Client: The target is a metal-sensitive transcriptional regulator from Bacillota.

Target sequence: MNTDKKKMINRLKRAEGQLRGIQKMIEEDQECIDIVTQLSAVRSSINSMMGMVIAQKVQDCITHPSENPEEQEARLAQAINLIIKK

Starting minibinder sequence: SYEGDKAYLDGVIARMKAKLAAVDGIEEKKQIMIAAVIEIIAYLLKLEDEVNENFEMSDAARAKREAEILELLKRAAKEFKETITKEMRKMG

Predicted starting complex, target first:
Amino acid sequence: MNTDKKKMINRLKRAEGQLRGIQKMIEEDQECIDIVTQLSAVRSSINSMMGMVIAQKVQDCITHPSENPEEQEARLAQAINLIIKK
Amino acid sequence: SYEGDKAYLDGVIARMKAKLAAVDGIEEKKQIMIAAVIEIIAYLLKLEDEVNENFEMSDAARAKREAEILELLKRAAKEFKETITKEMRKMG
């Protein structure tokens, strides 16, 4: 988890920088299509990060199963349903 | 294409099932299942990115493709969940 956590935080830092750049583009009245393009890049980065978090959650459910089988099945179902909802 | 994406995802699950049948170790089985879910998520994210980055799609084509990706996602998630639940019951 430590290496994956650092990787995720670094991705978030890059997204923060991209958002600050978009703020500046808006302040400078840059073209709508250019702003949308940069927003789309941030959305793609966030979507990727959500996938990583969900994959880690499923991995945790498989690696450290609950002692109660019914609870384990509910946890796994909940984690998998995040893939659908994101 | 929808048929190609469906075949790919079906292949990931089929390969997971085959690998699970070929090993007896609990830790090996856990890693096989983890690898499969990572592959499924990565593929679906790729499909979503392709739609999101294609600014030339018509609204109708985009809606159709998004519906296809959602169907593929639900189908893969259901099959993965059923397989994993069955396998983990054997371990318990």

Consultant: All the structures and binding outcomes here are computed predictions, and none is a measurement.

Client: Does F55L weaken or strengthen the binder's association with the target?

Consultant: It is predicted to weaken it greatly. Phe55, in a binder loop, only grazes the target's Thr37 and Ser40, yet with leucine there is no reliable bound arrangement. The flat ring may matter, but such light contacts don't explain so large an effect.

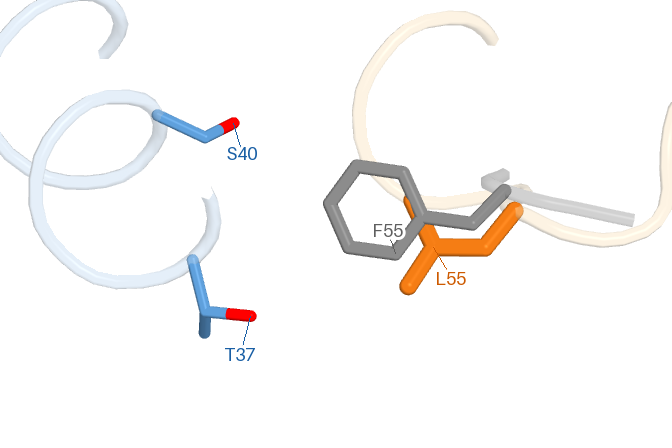
F55L laid onto the earlier design's pose, with the old side chain gray, the new one orange and target residues Thr37 and Ser40 blue. Here and below, any dashes link polar atoms that lie close in one sampled model; the text goes by what most predictions agree on, which may be fewer bonds.

Client: Is K30V a gain or a loss for binding?

Consultant: A large predicted loss. Lys30, on the binder's second helix, rests against target Ile62 and hydrogen-bonds to the backbone of Thr63. The valine variant cannot be placed on the target with confidence. Valine is probably too short to reach as lysine does, and its side chain cannot form hydrogen bonds.

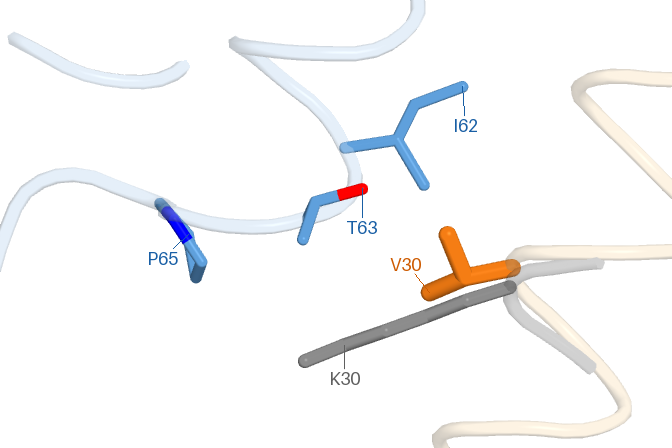
K30V laid onto the earlier design's pose, near target Ile62, Thr63 and Pro65.

Client: What is your verdict on K30W/L73W: a help, a hindrance or neither?

Consultant: A severe hindrance in the predictions, with no dependable complex. Besides Lys30, this replaces Leu73 on the binder's third helix, which nestles against target Ile83 and Ile84. Tryptophan may be too bulky at either site, but the trial cannot separate the two.

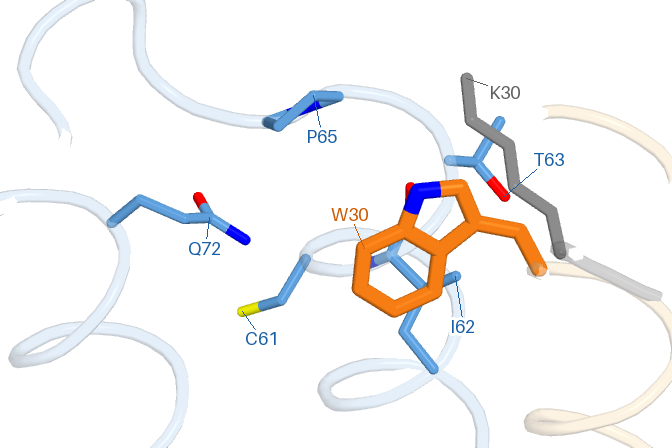
K30W laid onto the earlier design's pose, near target Cys61, Ile62, Thr63, Pro65 and Gln72.

Client: Where does I41Q land relative to the best design so far?

Consultant: Far below it in predicted binding, so the starting design stays. Ile41, on the binder's second helix, lies against target Gly51, Ala55 and Ile83. Glutamine yields no convincing placement, plausibly because it would bury a polar amide against a nonpolar patch with little to replace its bonds to water.

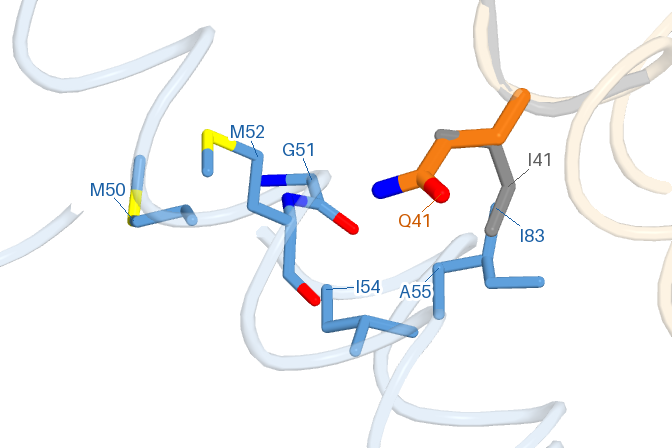
I41Q laid onto the earlier design's pose, near target Gly51, Ile54, Ala55 and Ile83.

Client: Does L45T weaken or strengthen the association?

Consultant: It strengthens it, as modelled, and is carried forward. Leu45, on the binder's second helix, sits against target Asn47. Threonine keeps that contact and adds a hydrogen bond to target Lys86. A smaller side chain may suit these polar surroundings, though this trial doesn't show whether the bond itself matters.

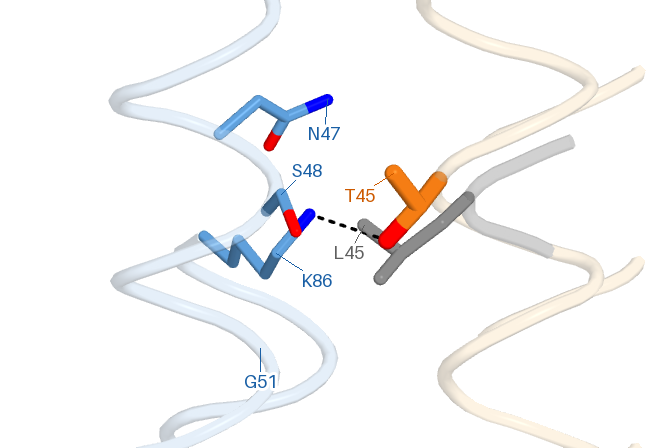
L45T with target Asn47, Ser48, Gly51 and Lys86.

Client: In your view, is K74L/I84M a gain or a loss?

Consultant: A predicted loss, so neither mutation is kept. Both are on the binder's third helix. Lys74 leans on the target's Ile84, which leucine only brushes. The binder's own Ile84 meets target Ile62 and Leu76, as does methionine.

Nearby, binder Ala77 shifts from target Ile84 to Ile80, binder Phe80 loses target Ile80, and binder Lys81 loses target Ala77, although binder Lys30 gains contact with target Thr63. The helix may be seated less well, and either mutation could be responsible.

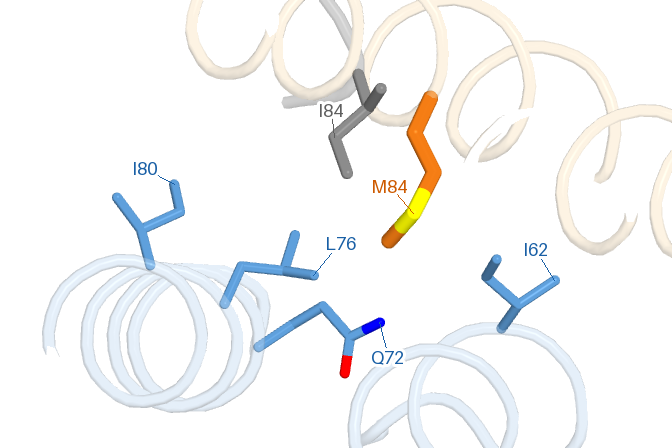
I84M with target Ile62, Gln72, Leu76 and Ile80.

Client: Is I38K/D49N a help, a hindrance or neither?

Consultant: A great help to predicted binding, and both mutations are carried forward. On the binder's second helix, Ile38 scarcely reaches target Ala55, whereas lysine hydrogen-bonds to target Gln59. Binder Asp49 already bonds to target Ser44 and Asn47; asparagine bonds to the Ser44 backbone, to Asn47 and also to Ser48. Binder Thr45 now rests on that same Ser48.

Unlike aspartate, asparagine can donate as well as accept side-chain hydrogen bonds, which may suit this cluster. Since the mutations arrive together, neither can take the credit alone.

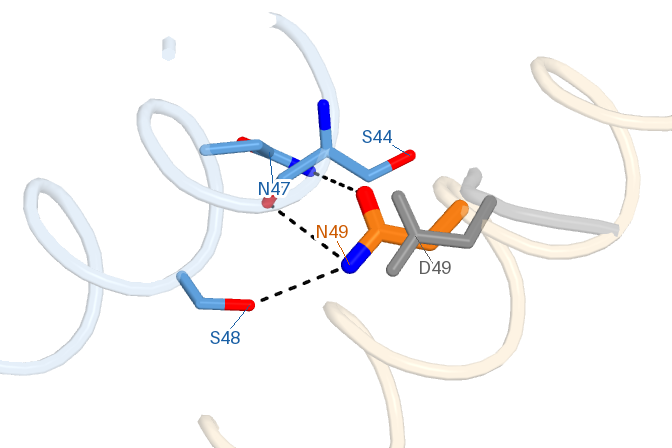
D49N with target Ser44, Asn47 and Ser48.

Client: Where does G92Q land against the best design so far?

Consultant: On par, by prediction. Gly92, at the binder's C-terminus, has no lasting contact with the target, and glutamine merely skims target Glu67 and Pro69. The position seems peripheral, and glycine stays.

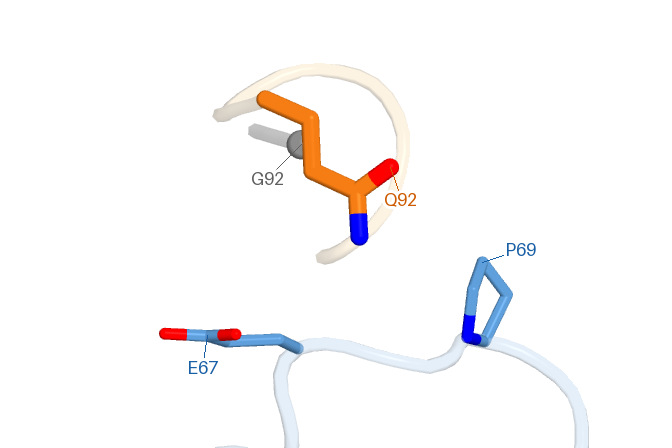
G92Q with target Glu67 and Pro69.

Client: Does N52E make the association weaker or stronger?

Consultant: Neither, as computed. Asn52, on the binder's second helix, lies against target Arg43. Glutamate keeps that contact and adds a salt bridge, while binder Phe80 loses touch with target Val58. Pairing charges may only just repay the cost of taking them from water. Asn52 is retained.

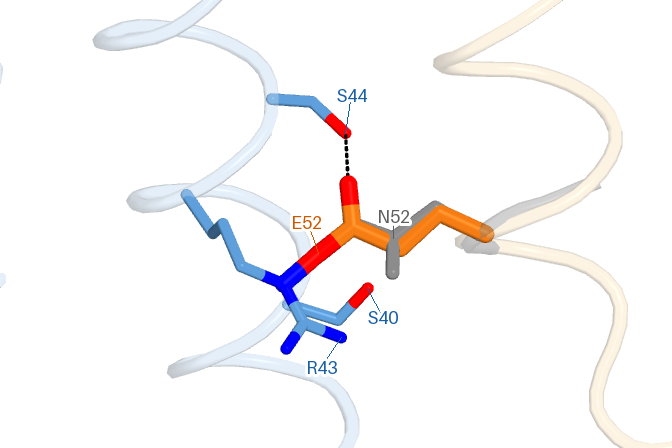
N52E with target Ser40, Arg43 and Ser44.

Client: Would you call K38R a gain or a loss?

Consultant: Seemingly a wash for predicted binding, so lysine remains. Arginine preserves binder Lys38's hydrogen bond to target Gln59, adds one to Gln56 and rests on Ala55. Binder Phe80 again parts from target Val58. The added contacts bring no evident net benefit.

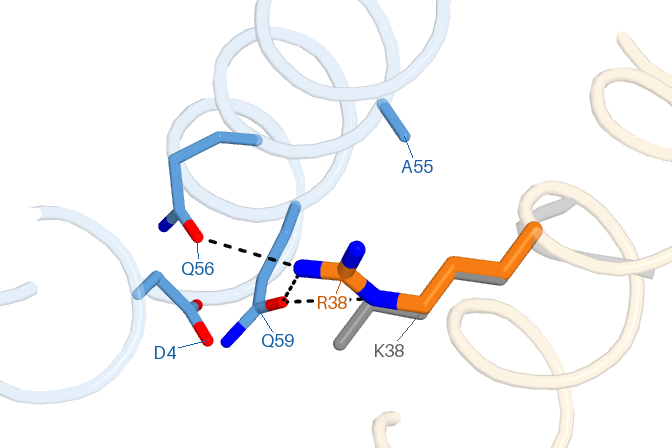
K38R with target Ala55, Gln56 and Gln59.

Client: And your verdict on F80L: help, hindrance or neither?

Consultant: A help, the predictions say, and it joins the best design so far. Phe80, on the binder's third helix, contacts target Val58, while leucine settles against the target's Ile80 instead. Binder Lys81 also gains a hydrogen bond to target Asn81. A smaller hydrophobic side chain may let the helices fit together more comfortably.

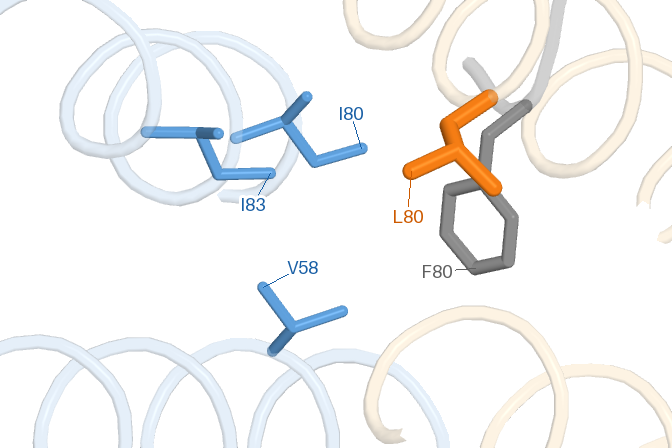
F80L with target Val58, Ile80 and Ile83.

Client: Does L70Y land above or below that design?

Consultant: Level with it in modelled binding. Leu70, on the binder's third helix, hardly meets target Ile84, and tyrosine makes fuller contact. Binder Leu73 and Ala77 already cover that residue, which may leave little to gain. Leucine stays.

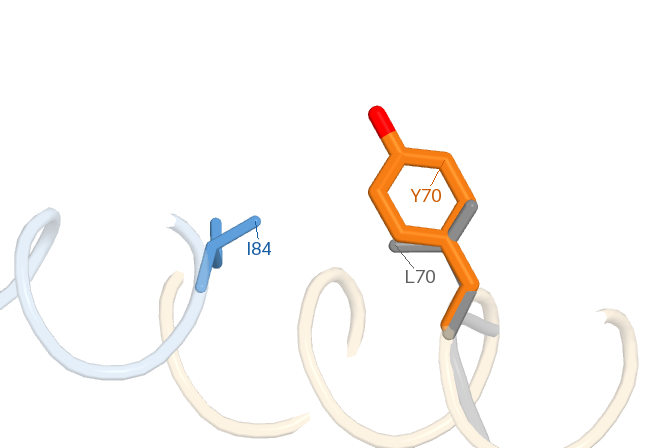
L70Y with target Ile84.

Client: Does T85S weaken or strengthen the association?

Consultant: It is expected to do neither, and is not adopted. Threonine and serine at this position on the binder's third helix both lie against target Glu73, so threonine's extra methyl group appears dispensable.

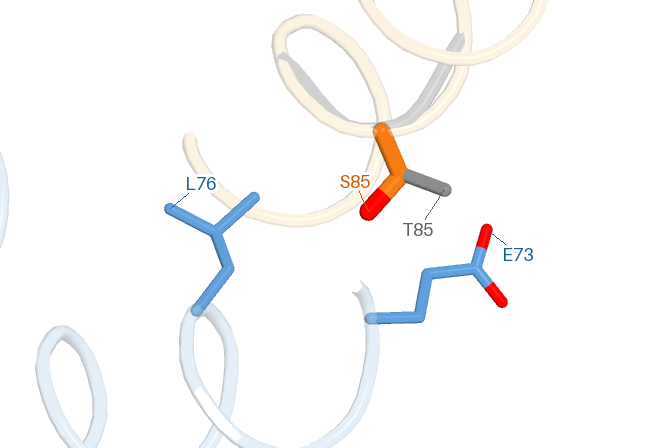
T85S with target Glu73 and Leu76.

Client: Is N52H a gain or a loss?

Consultant: Seemingly neither, going by the predictions. Histidine gives up binder Asn52's packing against target Arg43, but the hydrogen bonds to target Ser40 and Arg43 persist. They come from the binder's backbone, which may explain why both histidine and glutamate are tolerated. Asparagine remains.

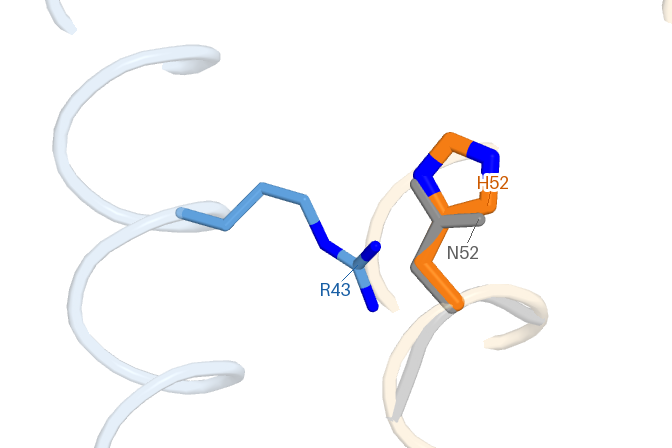
N52H with target Arg43.

Client: Does T45V/G92Q help or hinder binding?

Consultant: Neither, really, as modelled, and the pair is set aside. Binder Gln92 only grazes target Pro69. Val45 retains threonine's packing against target Asn47 and Ser48 but cannot bond to Lys86, and binder Leu73 loses target Ile83.

Since G92Q alone makes little difference, the Lys86 hydrogen bond looks optional. Threonine's advantage over leucine more likely comes from the compact, beta-branched shape it shares with valine.

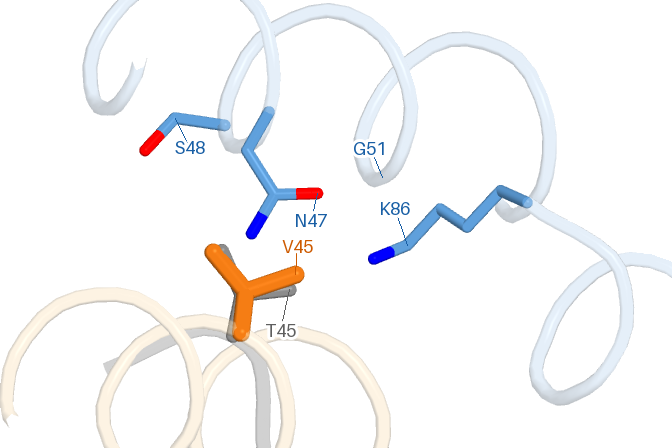
T45V with target Asn47, Ser48, Gly51 and Lys86.

Client: Where does K38H stand relative to the best design so far?

Consultant: On par in predicted binding, so Lys38 is kept. Histidine also hydrogen-bonds to target Gln59, and both it and binder Val37 pick up contact with target Ala55. Lysine, arginine and histidine all reach Gln59, which may be why they fare alike.

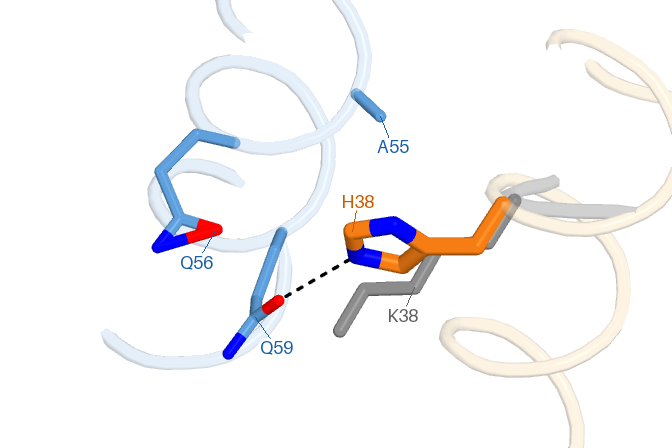
K38H with target Ala55, Gln56 and Gln59.

Client: Is the association weaker or stronger with N54D/F55H?

Consultant: It is computed to be about the same, and neither mutation is carried forward. Position 54, in the binder's loop, makes no persistent target contact with either residue. Phe55 in the best design so far lies across target Val36, Thr37 and Ser40. Histidine trades that packing for a hydrogen bond to Ser40, while binder Asn52 loses its backbone bond to that serine.

Histidine is flat and aromatic, which may be why it is tolerated where leucine is not, although the two are tried in different designs.

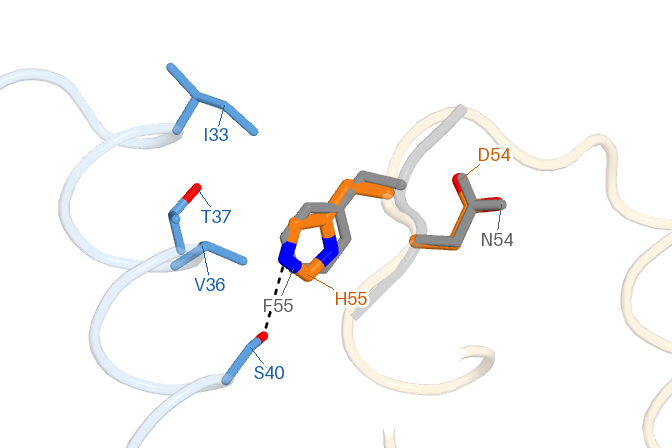
N54D/F55H with target Ile33, Val36, Thr37 and Ser40.

Client: Is K74E a gain or a loss for binding?

Consultant: A predicted wash, so lysine stays. Binder Lys74 now only brushes target Ile84, and glutamate does likewise, so charge seems unimportant here. That tolerance hints that I84M is the costly half of K74L/I84M, but neither of those mutations is tried alone.

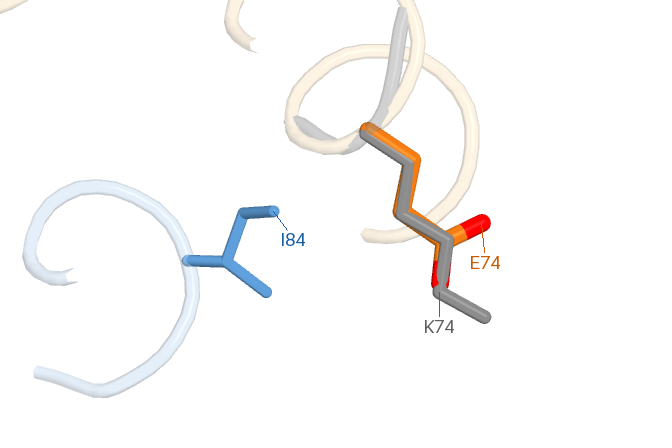
K74E with target Ile84.

Client: Which design is best overall?

Consultant: The one carrying I38K/L45T/D49N/F80L. It is predicted to bind far better than the start, with a confidently modelled interface.

Its sequence: SYEGDKAYLDGVIARMKAKLAAVDGIEEKKQIMIAAVKEIIAYLTKLENEVNENFEMSDAARAKREAEILELLKRAAKELKETITKEMRKMG

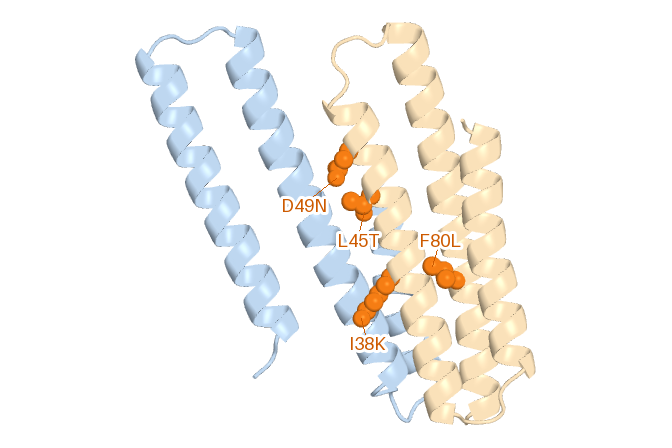
The whole final complex, with the target pale blue, the binder pale orange and the side chains that differ from the start as orange spheres.

Client: What does this target want from a binder?

Consultant: The predictions favor a hydrophobic face built from two helices. On the binder's second helix, Met33, Ile34, Val37 and Ile41 cover the target's stretch from Gly51 to Ile62. On the third, Leu73, Ala77, Leu80, Ile84 and Met88 meet target Ile62, Leu76, Ile80, Ile83 and Ile84. Leucine is preferred to phenylalanine at binder position 80.

Around that face, they favor a compact threonine or valine at binder position 45, a ring at 55 and the long lysine at 30. They also favor the combination of Asn49, facing target Ser44, Asn47 and Ser48, with a side chain at 38 that can hydrogen-bond to target Gln59. Binder Glu48 and Arg89 form modelled salt bridges with target Lys86 and Glu73, respectively, though no trial tests them. Binder positions 52, 54, 70, 85 and 92 accept the substitutions tried without benefit, as 74 accepts glutamate.

The predictions argue against polar glutamine at binder position 41, valine at 30, leucine at 55, and the pairs K30W/L73W and K74L/I84M.